# Fitting a nanobody to the surface of DsrE

The nanobody covers a patch of loops, helix ends and short stretches of strand on its target, the sulfur reduction protein DsrE from Desulfovibrionaceae. The patch offers both charged side chains and exposed backbone.

Target sequence: MNYDLCLHIDSKEPAILKLVLMNAANYIKALPGERFQLVVVANGPSAVQFHKSNEEFRAIAAPLQEQGLRIAICANALANSNMTRDDIWPGCDVVPAGLVEIVRLQREGFAYIKP

Starting nanobody: QVQLVESGGGLVQAGGSLRLSCAASGLTFSTGVMAWFRRAPGKEREFVAAIKRLSGSTYYADSVKGRFTISRDHAKNTVSLQMNSLRPEDTAVYYCAAAFRLSDNLDKFEELVDYWGQGTRVTVSA

A model of the two together, with the target as the first chain:
């Protein structure tokens, strides 16, 4: 079974990011020993939530990133928020355009869920 | 396209040291794991060491603990294996590996490997 999953966030609301991270945690826990990629793609206003000063969510995400969670943030979203790669917490990747990344992932067989 | 290229293999006397390097290209993500496996003549490939790309946390097979050290160079996207106090039973082809996730059970980690290098031969003479 292909369990590659893209989780999409575009909201600045903390409750939505918490839900996305909880979903990621539960997904990893449910699939012990399975080979898969798990990617959060963040575009739009959600970029501000990945600021390195957001210590609560950074602490929640860090162990998930250690278990293989990839976080991909749209470069346009960062620019619109006056942020650069140096402003986001460690381990996040920056992609040129979030929606293009989501299309690419789906063409590679990822499931897509926007919580 | 991900490519893993090993270097540093060769012939060394027992008790000696050797340093392997693995150059990775095409890795587009910052997380995941890099690792070394080895295959001795007539045996199955076995886990040697792993390092998480983000935290730098390291993991070792019991047979190499205290003798081998895995390390990374973040800027050059390379991983190295320093092998000290080498023994004839360390003779093997050593493979660089990359994976999106590390297995909780290191005996099963090979099944999660996403990319393999071609291998570099290490021969330890008595």
């Amino acid at each position: 079974m292909n369990y590659d999953l893209c989780l999409h966030i575009d909201s600045k609301e903390p409750a939505i990011l918490k839900l996305v991270l909880m979903n990621a945690a539960n997904y990893i826990k449910a699939l012990p020993g399975e080979r898969f990629q798990l990617v959060v793609v963040a575009n739009g206003p959600s970029a501000v939530q990945f600021h390195k000063s957001n210590e609560e969510f950074r602490a929640i995400a860090a162990p998930l990133q250690e278990q293989g969670l990839r976080i991909a943030i749209c470069a346009n979203a960062l620019a619109n928020s006056n942020m650069t790669r140096d402003d986001i917490w460690p381990g996040c990747d920056v992609v040129p355009a979030g929606l293009v990344e989501i299309v690419r992932l789906q063409r590679e067989g990822f499931a897509y869920i926007k919580p | 396209q991900v490519q893993l290229v090993e270097s540093g293999g060769g012939l060394v006397q027992a008790g000696g040291s050797l340093r392997l390097s693995c150059a990775a290209s095409g890795l587009t993500f910052s997380t995941g794991v890099m690792a070394w496996f080895r295959r001795a003549p007539g045996k199955e490939r076995e886990f040697v060491a792993a390092i998480k790309r983000l935290s730098g946390s390291t993991y070792y097979a019991d047979s190499v603990k205290g003798r081998f050290t895995i390390s990374r160079d973040h800027a050059k996207n390379t991983v190295s294996l320093q092998m000290n106090s080498l023994r004839p039973e360390d003779t093997a082809v050593y493979y660089c590996a990359a994976a999106f996730r590390l297995s909780d059970n290191l005996d099963k980690f090979e099944e999660l490997v996403d990319y393999w290098g071609q291998g570099t031969r290490v021969t330890v003479s008595a």

The structures here are computed, so every effect on binding is a prediction, not a measurement. Numbering runs sequentially along each chain. Each candidate makes substitutions in the working design, the best nanobody so far.

## 1. F29Y+L102F

Would F29Y+L102F be preferred over the starting nanobody?

Prediction: Yes, it binds better and becomes the working design. In CDR1, Y29 rests against target R70 as phenylalanine did and adds a hydrogen bond. Position 102 in CDR3 makes no lasting contact either way. Binder R101 also trades a hydrogen bond to the backbone of target Q67 for one to L31. Neither substitution can be credited alone.

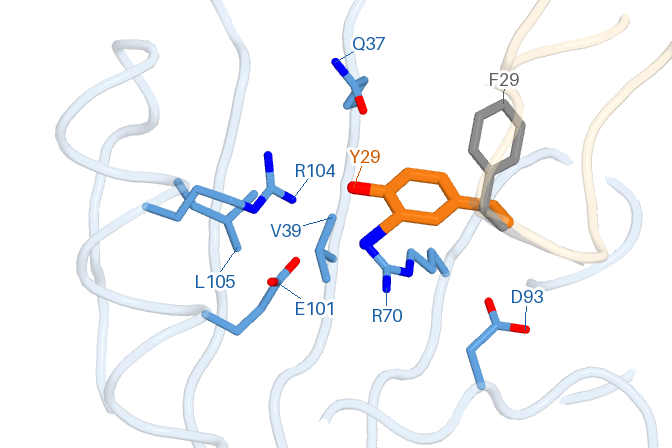
F29Y near target R70 and D93, with the old side chain gray, the new one orange and target residues blue. The close-ups each come from a single predicted structure, whose polar contacts are dashed; the text counts only contacts that most of the models share.

## 2. L54Y+F100Y

Does L54Y+F100Y favor binding or disfavor it?

Prediction: It strongly disfavors it. In the working design, CDR2's L54 nestles against target Q65, P90 and G91, while CDR3's F100 lies on target Q37. With both tyrosines, no reliable binding arrangement emerges, and either could be responsible.

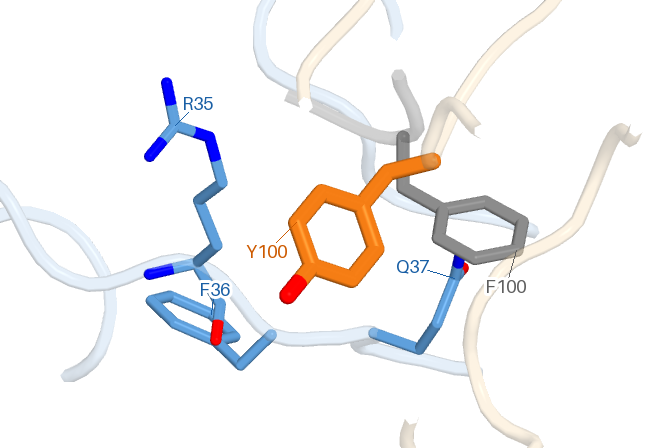
F100Y beside target R35, F36 and Q37.

## 3. L54Y+E111R

What would you expect from L54Y+E111R?

Prediction: Expect much weaker binding, with no convincing placement on the target. Binder E111 only grazes target R35, so suspicion falls on replacing the well-packed leucine.

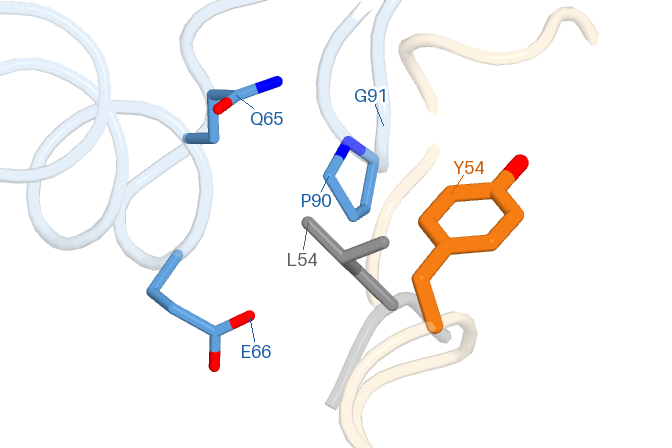
L54Y overlaid on the earlier design's pose, near target Q65 and P90.

## 4. L54Y+D114N

Would L54Y+D114N be preferred over the working design?

Prediction: No, the working design binds far better, and this candidate's position is uncertain. Besides repeating L54Y, it removes the charge behind binder D114's salt bridge to target R35.

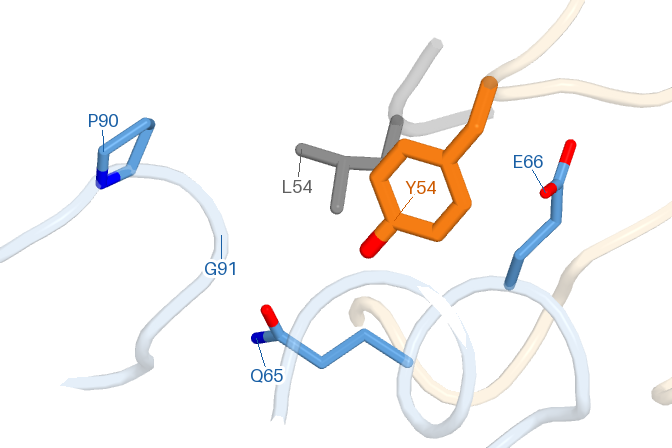
L54Y beside target Q65, E66, P90 and G91.

## 5. K52A+L54Y

Does K52A+L54Y help binding or hinder it?

Prediction: It hinders it greatly, leaving no dependable complex. Alanine cannot reproduce binder K52's salt bridge to target E66, though L54Y might account for the loss by itself.

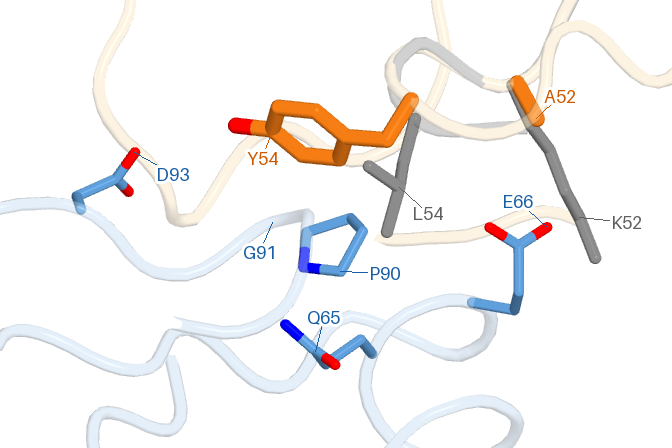
K52A+L54Y overlaid on the earlier design's pose, near target Q65 and E66.

## 6. L54Y+F100Y+K108L

What should follow from L54Y+F100Y+K108L?

Prediction: Much weaker binding is likely, again without a clear fit. Binder K108 has no stable contact to lose. Every candidate with L54Y has fared badly, suggesting that a rigid ring is too bulky beside target Q65 and G91.

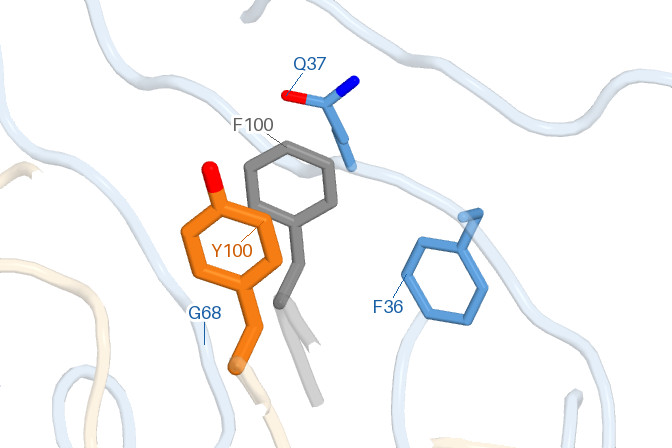
F100Y near target F36, Q37 and G68.

## 7. F100Y+E111R

Would F100Y+E111R engage the target better than the working design?

Prediction: No, they bind about equally, and the working design stays. Y100 keeps a ring against target Q37, and R111 skims target R35 as glutamate did. Binder L54 loses contact with target P90 at no evident net cost.

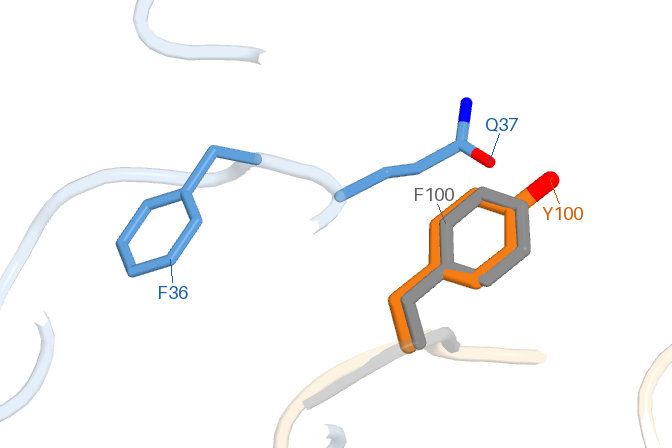
F100Y beside target F36 and Q37.

## 8. R101G+L112V+D114W

Does R101G+L112V+D114W favor binding or disfavor it?

Prediction: It sharply disfavors it, with no trustworthy pose. Binder R101 normally hydrogen-bonds to the backbone of target L31 and E34 and leans on F36, work that requires a side chain. The other substitutions shorten the leucine covering target G33 and R35 and remove the R35 salt bridge. Any of these could matter.

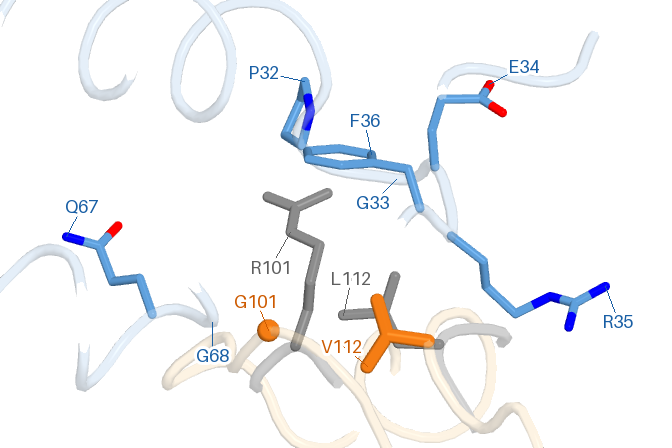
R101G+L112V overlaid on the earlier design's pose, near target G33, E34, R35 and F36.

## 9. E111R+D114N

What would you expect from E111R+D114N?

Prediction: Expect far weaker binding. The salt bridge disappears, leaving N114 and R111 only brushing target R35. CDR1 also shifts: Y29 moves from target R70 to G91 and C92, and binder S30 loses its hydrogen bonds to target D93. Since candidate 7 tolerates E111R, D114N is the likelier cause.

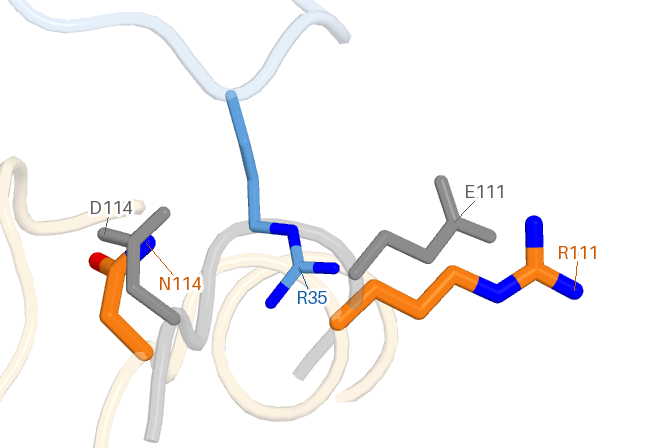
E111R+D114N beside target R35.

## 10. K52G+L54T

Would K52G+L54T be preferred over the working design?

Prediction: No, it binds far worse and cannot be placed reliably. Glycine gives up the salt bridge to target E66, while the shorter threonine probably covers less of target Q65, P90 and G91.

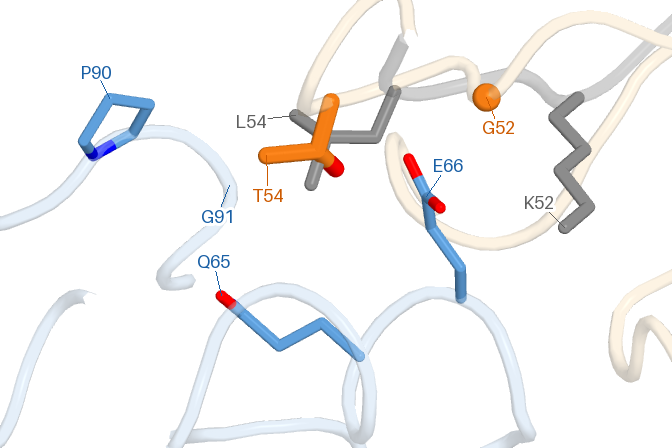
K52G+L54T near target Q65, E66 and G91.

## 11. L54S+F100Y

Does L54S+F100Y strengthen binding or weaken it?

Prediction: It weakens it. S54 exchanges leucine's packing for a hydrogen bond to target E66, while Y100 stays on target Q37. F100Y is tolerated in candidate 7, so the new bond seems a poor trade for nonpolar contact.

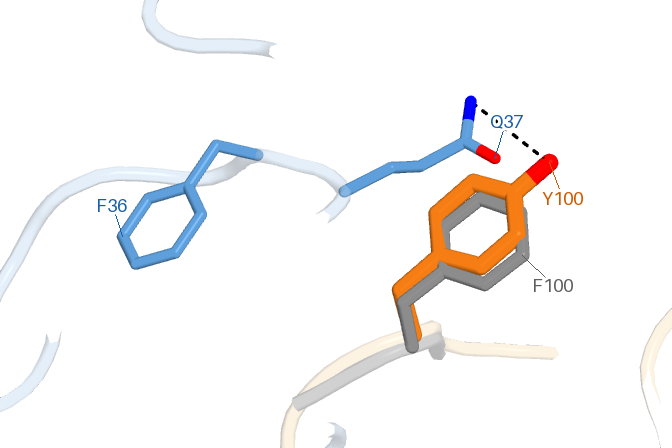
F100Y next to target F36 and Q37.

## 12. K108L+E111R

What should follow from K108L+E111R?

Prediction: Stronger binding, probably, and both substitutions join the working design. L108 lightly touches target P32, where lysine had no regular partner, and position 111 remains at the fringe of target R35. These faint contacts do not explain the gain.

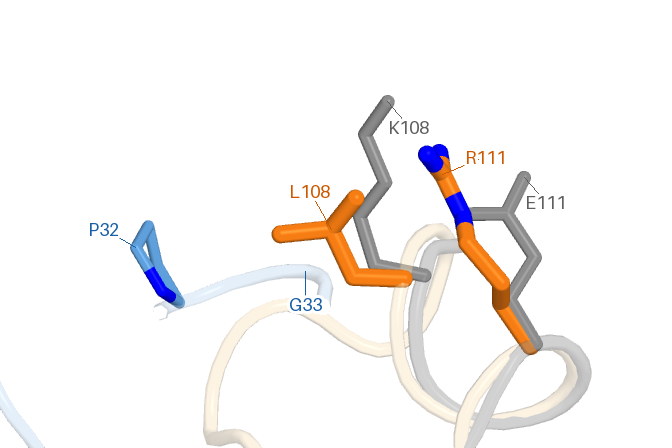
K108L+E111R near target P32 and G33.

## 13. Y29S+L54M+R111Q

Would Y29S+L54M+R111Q be preferred over the working design?

Prediction: Yes, it binds better, and all three carry forward. S29 still meets target R70, and flexible, nonpolar M54 preserves the packing against target Q65 and G91. Q111 gains a backbone hydrogen bond to target R35 as binder V113 loses one. Binder T31 adds hydrogen bonds to the backbone of target G68 and L69. The gain may reflect this resettling, which cannot be traced to one substitution.

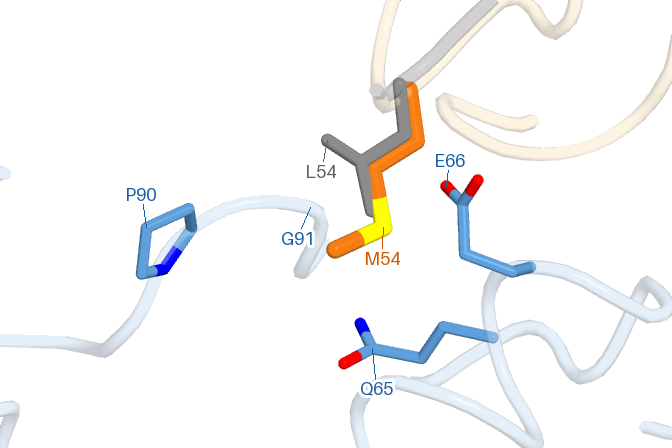
L54M beside target Q65, E66, P90 and G91.

## 14. Q111E+L112D

Does Q111E+L112D favor binding or disfavor it?

Prediction: It heavily disfavors it, giving no credible pose. Q111 bonds to target R35 through its backbone, and earlier working designs accept glutamate there. L112D is more suspect, putting a charge where leucine lies against target G33 and R35.

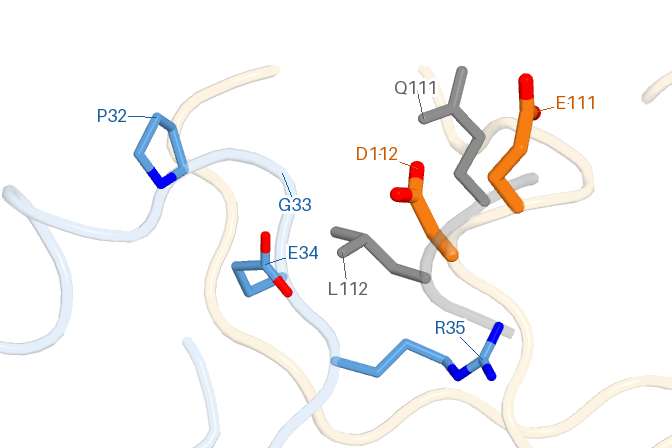
Q111E+L112D overlaid on the earlier design's pose, near target G33 and R35.

## 15. M54Y+F100T+R101I

What would you expect from M54Y+F100T+R101I?

Prediction: Expect much weaker binding and an unresolved fit. Tyrosine returns to position 54, threonine removes the ring on target Q37, and isoleucine cannot supply arginine's hydrogen bonds to the backbone of target I28, L31 and E34.

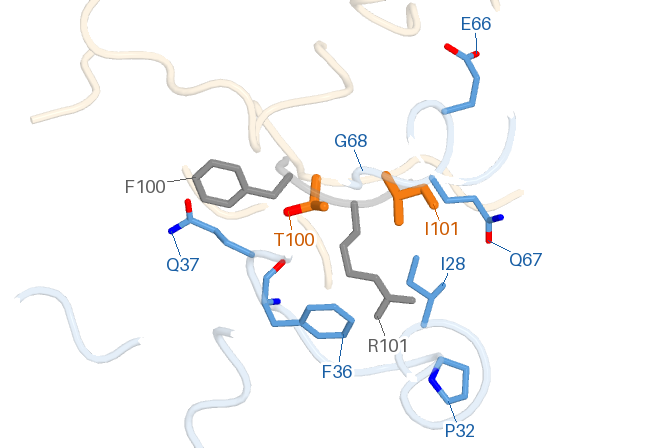
F100T+R101I overlaid on the earlier design's pose, near target I28, F36 and Q37.

## 16. M54H+L108W

Would M54H+L108W engage the target better than the working design?

Prediction: No, it binds far worse. H54 retains contact with target Q65 and G91 and hydrogen-bonds to E66, while W108 sits more fully on target P32. However, binder S55 loses its backbone bond to target E66, and binder T31 leaves target Q65. The rings may unseat the loops, but the contacts do not explain so large a drop.

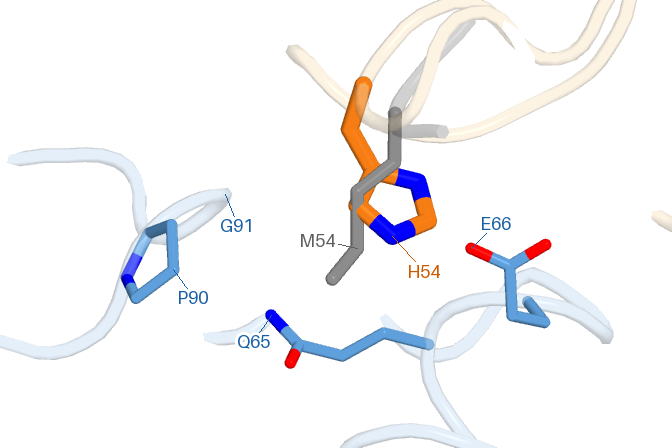
M54H beside target Q65, E66 and G91.

## 17. T28Y+K52E+F100N

Does T28Y+K52E+F100N help binding or hinder it?

Prediction: It hinders it severely, with no clear docking position. Binder T28 hardly reaches target D93, so the other substitutions look costlier. K52E probably turns attraction to target E66 into repulsion, and F100N takes the ring off target Q37.

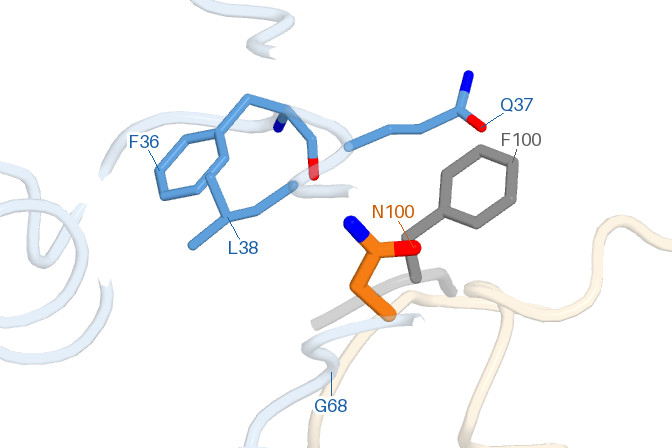
F100N overlaid on the earlier design's pose, near target F36 and Q37.

## 18. S29F+F100Y

What should follow from S29F+F100Y?

Prediction: Weaker binding is likely. Contacts with target R70 and Q37 survive, but binder T31 loses its bonds to target G68 and L69, and binder Q111 its bond to target R35. Perhaps a ring at position 29 undoes the seating reached in candidate 13, though F100Y may contribute.

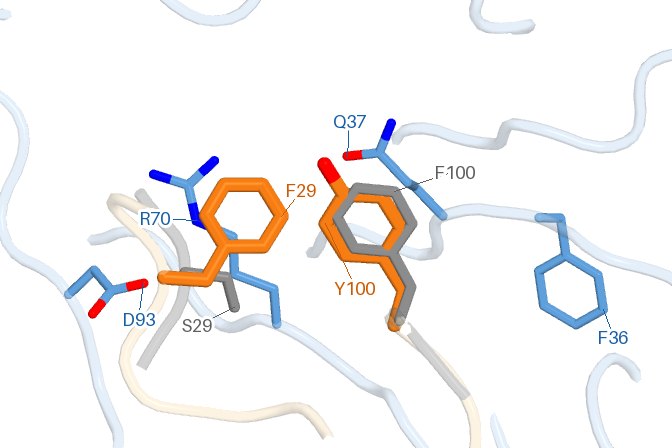
S29F+F100Y near target R70, D93, F36 and Q37.

## What does this target want from a binder?

The best design is candidate 13, predicted to bind far better than the start. Overall it carries F29S+L54M+L102F+K108L+E111Q.

Final nanobody: QVQLVESGGGLVQAGGSLRLSCAASGLTSSTGVMAWFRRAPGKEREFVAAIKRMSGSTYYADSVKGRFTISRDHAKNTVSLQMNSLRPEDTAVYYCAAAFRFSDNLDLFEQLVDYWGQGTRVTVSA

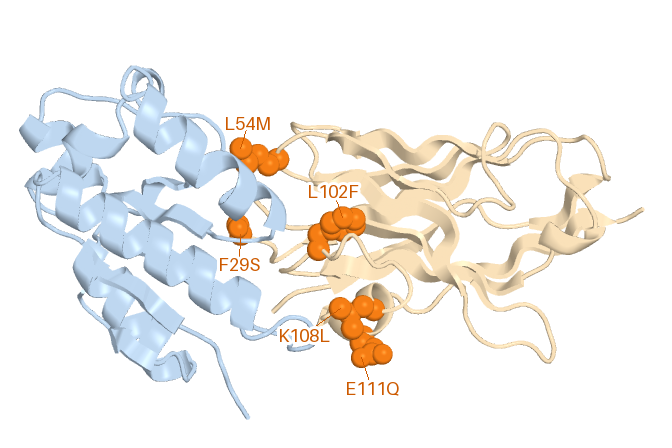
The final complex, with the target pale blue, the binder pale orange and side chains that differ from the start as orange spheres.

The predictions favor two complementary charges: binder K52 facing target E66, and binder D114 facing target R35. For packing, they favor leucine or methionine at binder position 54, an aromatic ring at 100 and leucine at 112. Hydrogen bonds complete the modeled interface, with binder R101 and T31 reaching the target's backbone, and binder S30 and S55 engaging target D93 and E66, respectively.

Binder positions 29 and 111 accept more variety, with serine and glutamine in the best combination. The predictions disfavor candidates that put rings or short polar residues at 54, put aspartate at 112, replace R101 or break either salt bridge. Because substitutions always come in groups here, each preference remains an inference.